# Designing an antibody Fv against a YdhG-like protein

The target is a bacterial YdhG-like domain-containing protein: MSGKRPATVDEYIRNAPDAAQPHLRRLRAILRKVAPAAIETLKWNTPFFVEPRFLFSYSAHKAHLSFAAGADAMQAFADELAQQQTTTHFLKVGYDQPLPEDLIRRMAEYQLQQVSQRSSDSFW

The starting Fv, with heavy (H:) and light (L:) chains each numbered sequentially, is: VH: EVQLVQSGAEVKKPGESLKISCKGSGYTFADYYHGWVRQMPGKGLEWMGIILLRFNEIRYSPSFQGQVTISADKSITTAYLQWSSLKASDTAMYYCARDGGEDTVDYLALWGQGTLVTVSS VL: DIVMTQTPLSSPVTLGQPASISCRSSQSLENIFGINLLSWLQQRPGQPPRLLIYEASNRFSGVPDRFSGSGAGTDFTLKISRVEAEDVGVYYCMQSMKLPLTFGGGTKVEIK

In silico complex, binder last:
């Protein structure tokens, strides 16, 4: 944190562990396709997609990435997420494991639908 | 320099319409939430709602839904608050405020100078 | 709606002495990243509010270091280490965890 925080999502990904970068780039590509009008920004040194509020977030760790698409998505996809590594708020994907691209896409689409319908404001 | 400059004070009668303005400068207007806050004489702050033009997003406080209209014109970088029929109870100071952008989640980081609206018979 | 409760209502303070203002929320203001979405605003007499503290403890640009924020979850504190004459005014906490945005009732700081 101290020396040089990335200023852009591109820089964030370039500064991530080499092992993380293919997963991060693929995840970003999936999310961009789901929400092409969203703004990508850094908040708390972490990439976010925003449209108009927080839609998605992801972060790189030493051996895995973490992905969040809102509290409602974690609940709605709970059965499929039971087969994945998760915390209360995040899907975790090890860099040595395949990215669950279809699940991620469907969670992201669900979140975008919830925000666009204004049925929930529940990213947190 | 980032600024929010509001229209001048208004003296109106009940039943009249009113549209007050908040002009933003020094930033890309459409990329920020602009919000409205009411402060009744001698009272605290009440959030009325926000607008973000980039996504055609307008959110009202339940207390103000249907009571006012929030709008904006990005060609002149101006947000608006309007009433179709003012009441004496609308007498208050009205502030616009902008969010802090990417460095904060706070919706009300930078504030205009306020517009005093007086509604009396 | 998240209810914000401030105490005290009024805080008369001797010049140069500390002041402390409490804010409590009806729900946790901590988001999933551990960030507390609580702000402090200052409104000097006859002026618009201005942001002092965001995310519970971060000073906004241009705010003197005598202002500090602390707390987490539902309990937050604004401290002024040495009150100066220019600190007279009303202080509000505000939450941005959920819409509608809600404010505390305000605390008036005055010199006794």
């Amino acid at each position: 944190m101290s020396g040089k925080r990335p200023a852009t999502v591109d820089e964030y990904i370039r500064n991530a562990p080499d092992a993380a970068q293919p997963h991060l780039r693929r995840l970003r590509a999936i999310l961009r396709k789901v929400a092409p009008a969203a703004i990508e920004t850094l908040k708390w040194n972490t990439p976010f997609f925003v449209e108009p509020r927080f839609l998605f977030s992801y972060s790189a760790h030493k051996a895995h990435l973490s992905f969040a698409a809102g509290a409602d998505a974690m609940q709605a996809f709970a059965d499929e997420l039971a087969q994945q590594q998760t915390t209360t708020h995040f899907l975790k994907v090890g860099y040595d494991q395949p990215l669950p691209e279809d699940l991620i896409r469907r969670m992201a689409e669900y979140q975008l639908q919830q925000v666009s319908q204004r049925s929930s404001d529940s990213f947190w | 320099e980032v600024q929010l400059v509001q229209s001048g004070a208004e003296v109106k009668k009940p039943g009249e319409s009113l549209k007050i303005s908040c002009k933003g400068s020094g930033y890309t207007f459409a990329d920020y939430y602009h919000g409205w806050v009411r402060q009744m004489p001698g009272k605290g702050l009440e959030w009325m709602g926000i607008i973000l033009l980039r996504f055609n997003e307008i959110r009202y406080s339940p207390s103000f839904q249907g009571q006012v209209t929030i709008s904006a014109d990005k060609s002149i970088t101006t947000a608006y608050l309007q009433w179709s029929s003012l009441k004496a109870s609308d007498t208050a100071m009205y502030y616009c405020a902008r969010d802090g952008g990417e460095d904060t989640v706070d919706y009300l980081a930078l504030w205009g100078q306020g517009t005093l609206v007086t509604v009396s018979s | 709606d998240i209810v914000m409760t401030q105490t005290p209502l009024s805080s008369p303070v001797t010049l140069g002495q500390p002041a402390s203002i409490s804010c409590r929320s009806s729900q946790s203001l901590e988001n999933i990243f551990g960030i507390n979405l609580l702000s402090w605003l200052q409104q000097r007499p006859g002026q618009p509010p201005r942001l002092l503290i965001y995310e519970a403890s971060n000073r906004f640009s241009g705010v003197p270091d005598r202002f500090s924020g602390s707390g987490a979850g539902t309990d937050f504190t604004l401290k002024i280490s040495r009150v100066e004459a220019e600190d007279v005014g009303v202080y509000y906490c505000m939450q941005s965890m959920k819409l509608p945005l809600t404010f505390g009732g305000g605390t008036k700081v005055e010199i006794k």

All structures and binding outcomes here are computed predictions, not measurements.

## CDR-H2 and the target's Pro52 loop

The first trial is H:E57D, and this variant is predicted to bind more strongly than the start. H:Glu57, in CDR-H2, rests against the target's Pro52 and forms a salt bridge with its Arg118. Aspartate, one methylene shorter, keeps the proline contact but gives up the salt bridge, so the contacts don't explain the gain. H:E57D becomes the baseline.

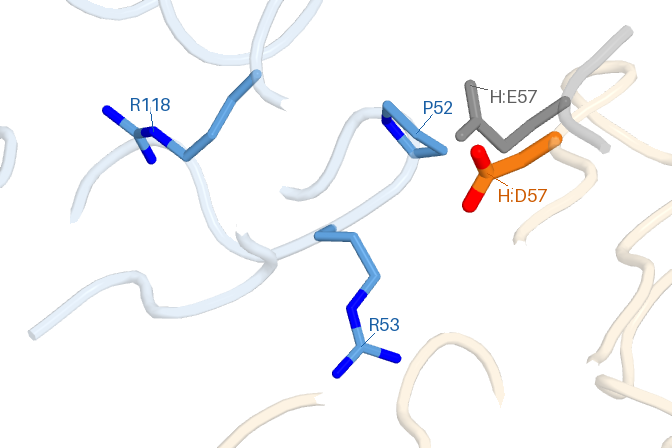
H:E57D, with the old side chain in gray, the new one in orange, and target residues Pro52, Arg53 and Arg118 in blue. Throughout, dashed lines are the polar contacts of just the one model drawn; a bond that most other predictions lack is treated as absent in the text.

## The target's aromatic patch and Ile39

Against the target, L:I32D with L:F33L makes for a far worse predicted binder. In the baseline, these CDR-L1 neighbors sit on an aromatic patch of the target: L:Ile32 against His89, Phe90, Phe123 and Trp124, and L:Phe33 against Trp44, Phe48, Phe90 and Trp124. The variant cannot be placed reliably, so its contacts are unknown. Burying a carboxylate among rings is probably costly, and leucine lacks phenylalanine's flat face, but either mutation could be responsible. Neither is kept.

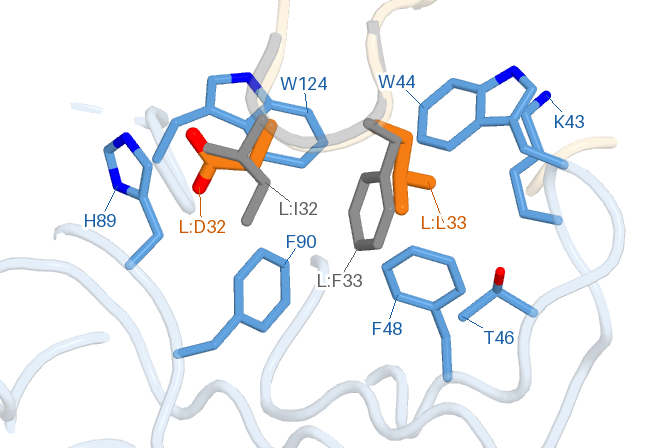
L:I32D and L:F33L laid onto the baseline pose, among target residues including Trp44, Phe48, His89, Phe90 and Trp124.

Next comes H:R54W with L:L99K, and the modelled interaction suffers badly. H:Arg54 in CDR-H2 lies against the target's Ile39, a strand residue, while L:Leu99 in CDR-L3 only grazes its Asp121. No convincing complex emerges with the mutations. A rigid indole may not fit where the flexible arginine does, though the new lysine could also contribute. The baseline stays.

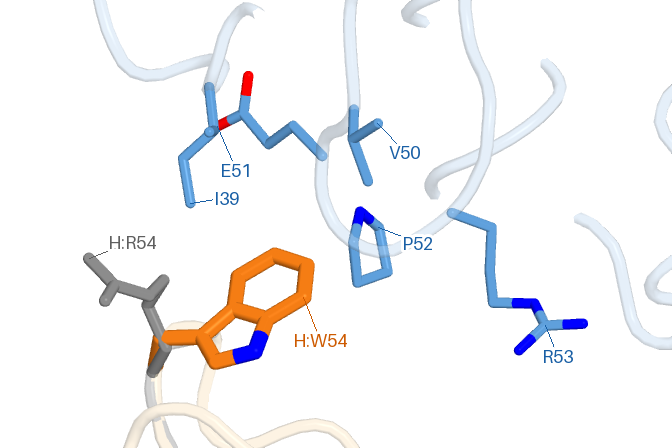
H:R54W overlaid on the baseline pose, with the target's Ile39 and Val50 through Arg53.

The variant carrying L:I32R and L:F33W is expected to bind much less strongly. The baseline's isoleucine and phenylalanine both meet the target's Phe90 and Trp124, and with their replacements the Fv has no dependable pose. Charge at L:32, this time positive, may again be unwelcome, or two larger side chains may crowd the patch. Both mutations are dropped.

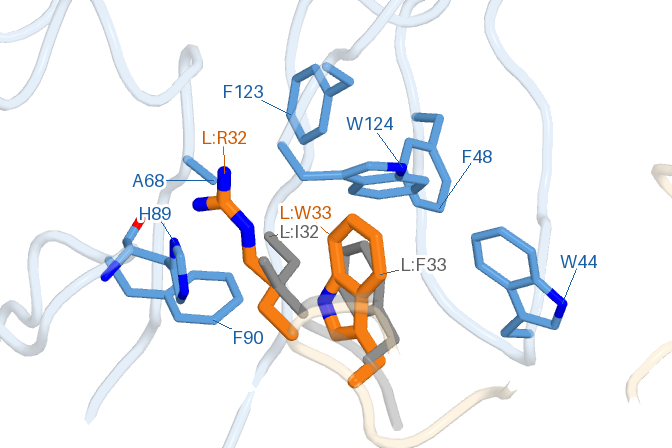
L:I32R and L:F33W laid onto the baseline pose, with target residues including Trp44, Phe48, Phe90, Phe123 and Trp124.

Combining H:R54I with L:I32L also makes for a far worse binder in the prediction. The pair alters both the contact with the target's Ile39 and the one with its aromatic patch, and the resulting placement is too uncertain to read. Isoleucine to leucine looks mild, although moving a branch point can matter in a snug site. This trial cannot separate the two effects, and the baseline is retained.

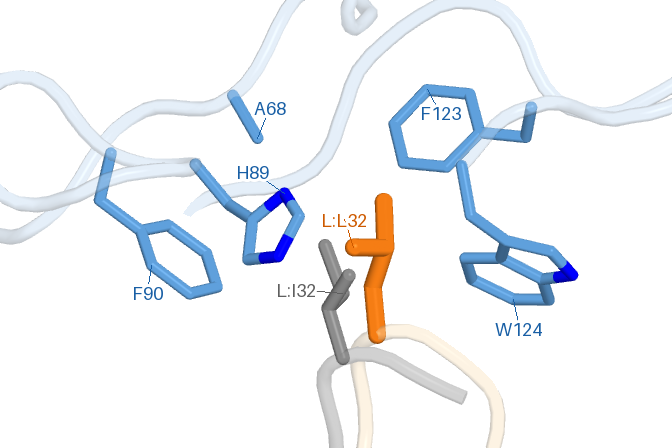
L:I32L superimposed on the baseline pose, beside the target's Ala68, His89, Phe90, Phe123 and Trp124.

## Around the target's Asp121, Lys43 and Arg53

The computed interaction between the target and the H:R59Y variant suffers. In the baseline, H:Arg59 of CDR-H2 lightly brushes the target's Pro52, Arg53 and the stretch from Arg118 to Asp121. Tyrosine settles against Asp121, but the firmer contact brings no benefit. A positive charge may suit that aspartate better than a neutral ring does, even with target arginines nearby. H:Arg59 stays.

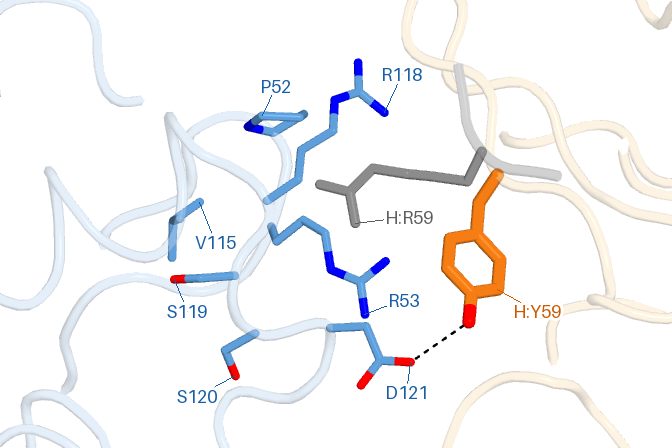
H:R59Y with target residues including Pro52, Arg53, Arg118 and Asp121.

With H:D106S and L:N31S together, the Fv is predicted to bind far less strongly. H:Asp106 in CDR-H3 forms a salt bridge with the target's Lys43, and L:Asn31 in CDR-L1 lies against its Trp44 and Trp124. The double serine variant yields no trustworthy arrangement. Serine cannot supply the charge and offers the tryptophans less surface, so either loss is a plausible cause. Neither mutation goes forward.

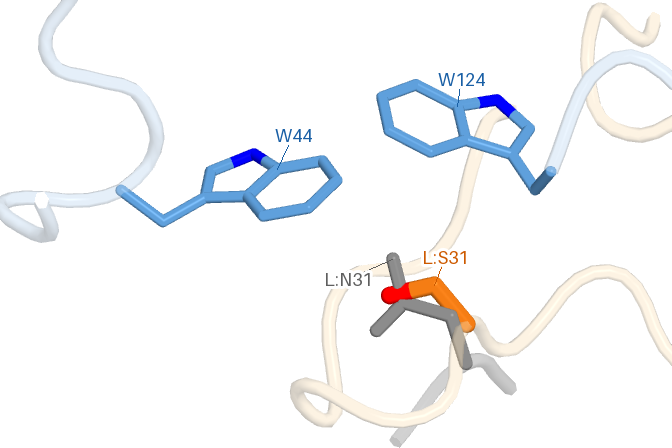
L:N31S with the target's Trp44 and Trp124.

The pair H:D57V and H:V105Y makes for an essentially unchanged predicted binder. Valine at H:57 rests on the target's Pro52 just as aspartate does. In CDR-H3, H:Val105 hardly reaches the target's Arg53, whereas tyrosine lies against it and makes a hydrogen bond. That bond may add little over hydrogen bonding to water, or the two mutations may offset each other. The baseline does not change.

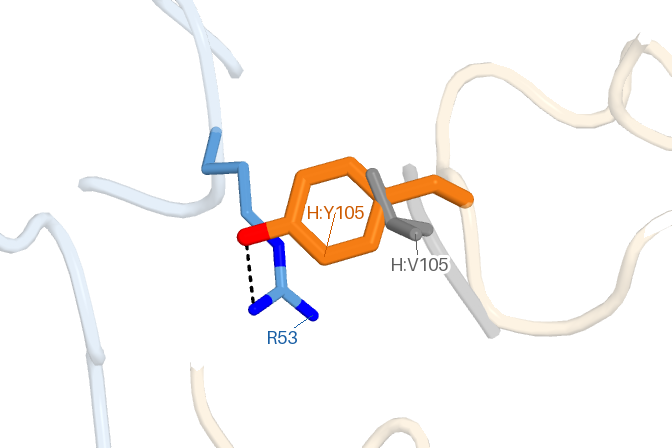
H:V105Y beside the target's Arg53.

## The target's strands and neighboring aromatics

When H:L52T is paired with L:F33Y, the modelled interaction benefits. H:Leu52 in CDR-H2 only skims the target's Pro52, and threonine has no consistent contact there. L:Tyr33 keeps the ring's contacts with the target's Trp44, Phe48, Phe90 and Trp124, and also meets the strand residues Thr46 and Ser57, hydrogen bonding to the serine.

Elsewhere, H:Phe55 picks up the target's Val50, H:Thr104 gains a hydrogen bond to its Lys43, and L:Lys98 comes against its Ser122. The tyrosine hydroxyl is a tempting explanation, but the smaller residue at H:52 could equally let the heavy chain settle better. Both mutations enter the baseline.

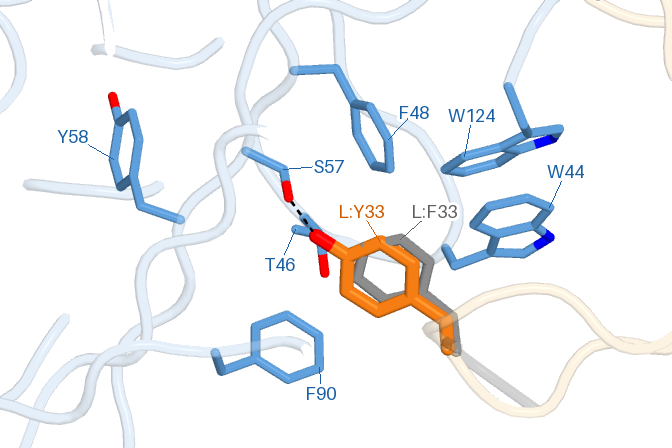
L:F33Y among target residues including Trp44, Thr46, Phe48, Ser57, Phe90 and Trp124.

The L:I32A variant is expected to bind much less strongly. L:Ile32 covers the target's His89, Phe90 and Trp124, and trimming it to a methyl group leaves the Fv without a well-defined position. As this single mutation adds neither charge nor bulk, it suggests that the hydrophobic volume of isoleucine is itself important. The isoleucine is kept.

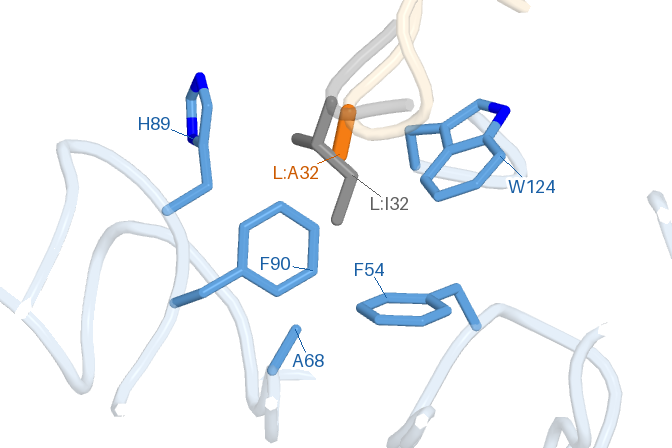
L:I32A laid onto the baseline pose, with the target's Phe54, Ala68, His89, Phe90 and Trp124.

On its own, H:R54I makes for a far worse predicted binder. Arginine leans on the target's Ile39, so isoleucine might seem a natural partner, yet no reliable complex results. Tryptophan here also accompanied a large loss, so arginine's reach, flexibility or charge may matter, but the Ile39 contact doesn't tell us which. This mutation might also account for the earlier result with L:I32L, leaving that leucine's effect unresolved. H:Arg54 remains.

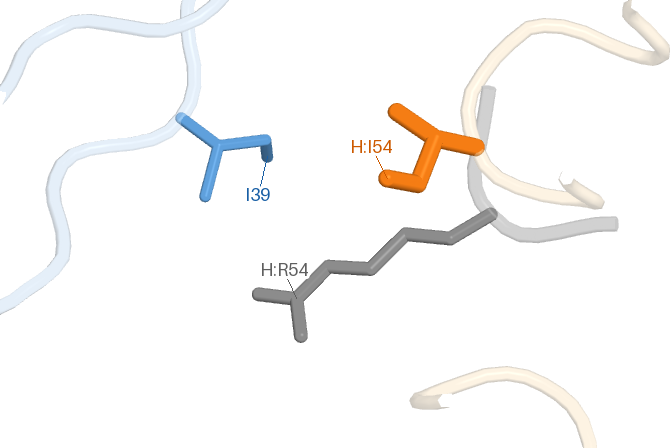
H:R54I overlaid on the baseline pose, next to the target's Ile39.

The computed interaction between the target and the H:D103Y variant benefits. H:Asp103 in CDR-H3 makes only glancing contact with the target's Ile39, Thr41, Val50, Pro52 and Phe123, whereas tyrosine sits against Ile39. This mostly nonpolar surface probably suits a ring better than a carboxylate, which prefers to stay hydrated. Nearby, the backbone of H:Val105 gains a hydrogen bond to the target's Trp124, while H:Thr104 loses its bond to the target's Lys43. H:D103Y joins the baseline.

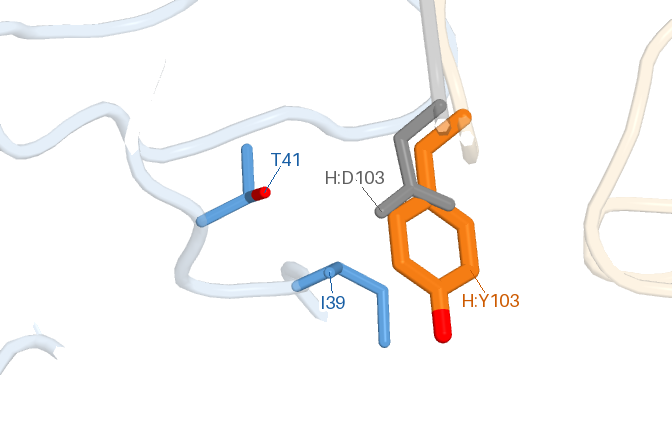
H:D103Y with the target's Ile39 and Thr41.

## The target's Pro52, Trp44 and C-terminal tail

The variant with H:D57G and L:I35D is predicted to bind far less strongly. In the baseline, H:Asp57 touches the target's Pro52, and L:Ile35 in CDR-L1 lies on its Trp44. The mutated Fv has no pose firm enough to interpret. Glycine removes a side chain and may loosen CDR-H2, while aspartate puts a charge where a hydrophobic group met an indole. Either could do the damage, and both are discarded.

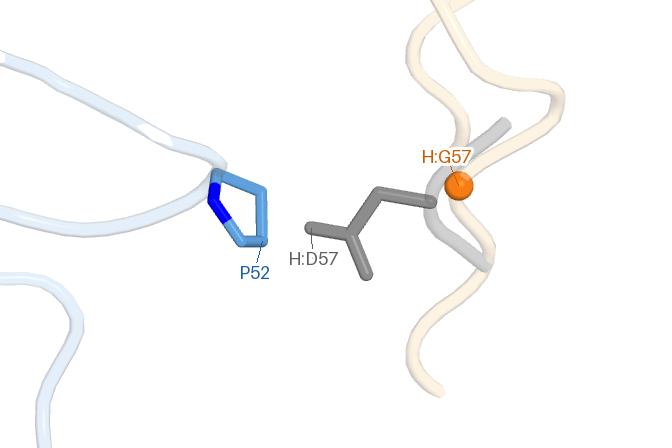
H:D57G superimposed on the baseline pose, beside the target's Pro52.

Against the target, L:Y33F with L:K98H makes for a better predicted binder. Returning to phenylalanine gives up the contact and hydrogen bond with the target's Ser57. The ring keeps the target's Trp44, Phe48 and Phe90, and adds Thr46, Phe123 and Trp124 relative to the current baseline. In CDR-L3, L:Lys98 by now only brushes the target's Ser122, whereas histidine hydrogen bonds to it.

The target's tail also changes partners. Its Trp124 gains L:Asn31 and L:Ile32 but loses H:Thr104, and its Phe123 gains L:Ile32 but loses H:Tyr33 and H:Thr104. Neither mutation can be credited alone, although the Ser57 bond appears dispensable. Both are kept.

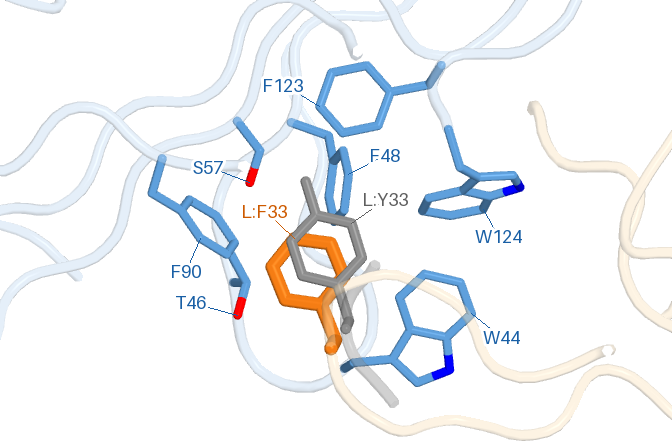
L:Y33F among the target's Trp44, Thr46, Phe48, Ser57, Phe90, Phe123 and Trp124.

## The whole interface

The best design carries H:L52T, H:E57D, H:D103Y and L:K98H. It is predicted to bind far better than the start, with a confidently modelled interface: VH: EVQLVQSGAEVKKPGESLKISCKGSGYTFADYYHGWVRQMPGKGLEWMGIITLRFNDIRYSPSFQGQVTISADKSITTAYLQWSSLKASDTAMYYCARDGGEYTVDYLALWGQGTLVTVSS VL: DIVMTQTPLSSPVTLGQPASISCRSSQSLENIFGINLLSWLQQRPGQPPRLLIYEASNRFSGVPDRFSGSGAGTDFTLKISRVEAEDVGVYYCMQSMHLPLTFGGGTKVEIK

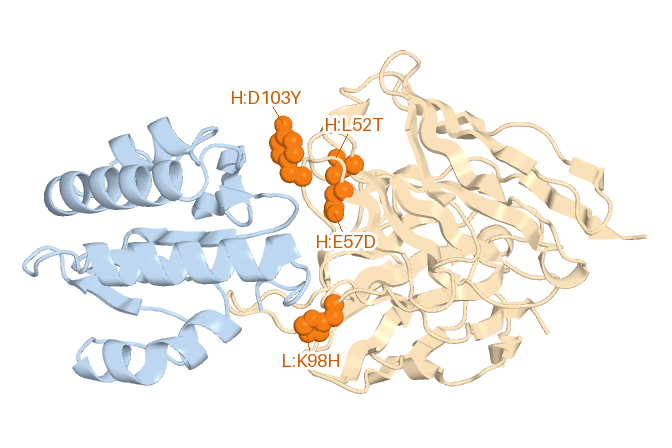
The whole final complex, with the target in pale blue, the binder in pale orange, and side chains that differ from the start as orange spheres.

The predictions favor a hydrophobic CDR-L1 against the target's aromatic patch of Trp44, Phe48, Phe90, Phe123 and Trp124. That means isoleucine at L:32 and phenylalanine or tyrosine at L:33, flanked by L:Asn31 and L:Ile35. Avoid alanine at L:32. Charges at L:32 or L:35, and leucine or tryptophan at L:33, also look risky, though that evidence comes only from paired mutations.

On the heavy chain, they favor arginine at H:54 and tyrosine at H:103 against the target's Ile39, and a short side chain such as aspartate at H:57 on its Pro52. Complementary charges seem worth keeping, with H:Arg59 near the target's Asp121 and H:Asp106 at its Lys43. Threonine at H:52 and a hydrogen-bonding histidine at L:98 fit the best design, although neither is tested alone. Avoid trading H:Arg54 for isoleucine or H:Arg59 for tyrosine, since each swap alone weakens predicted binding.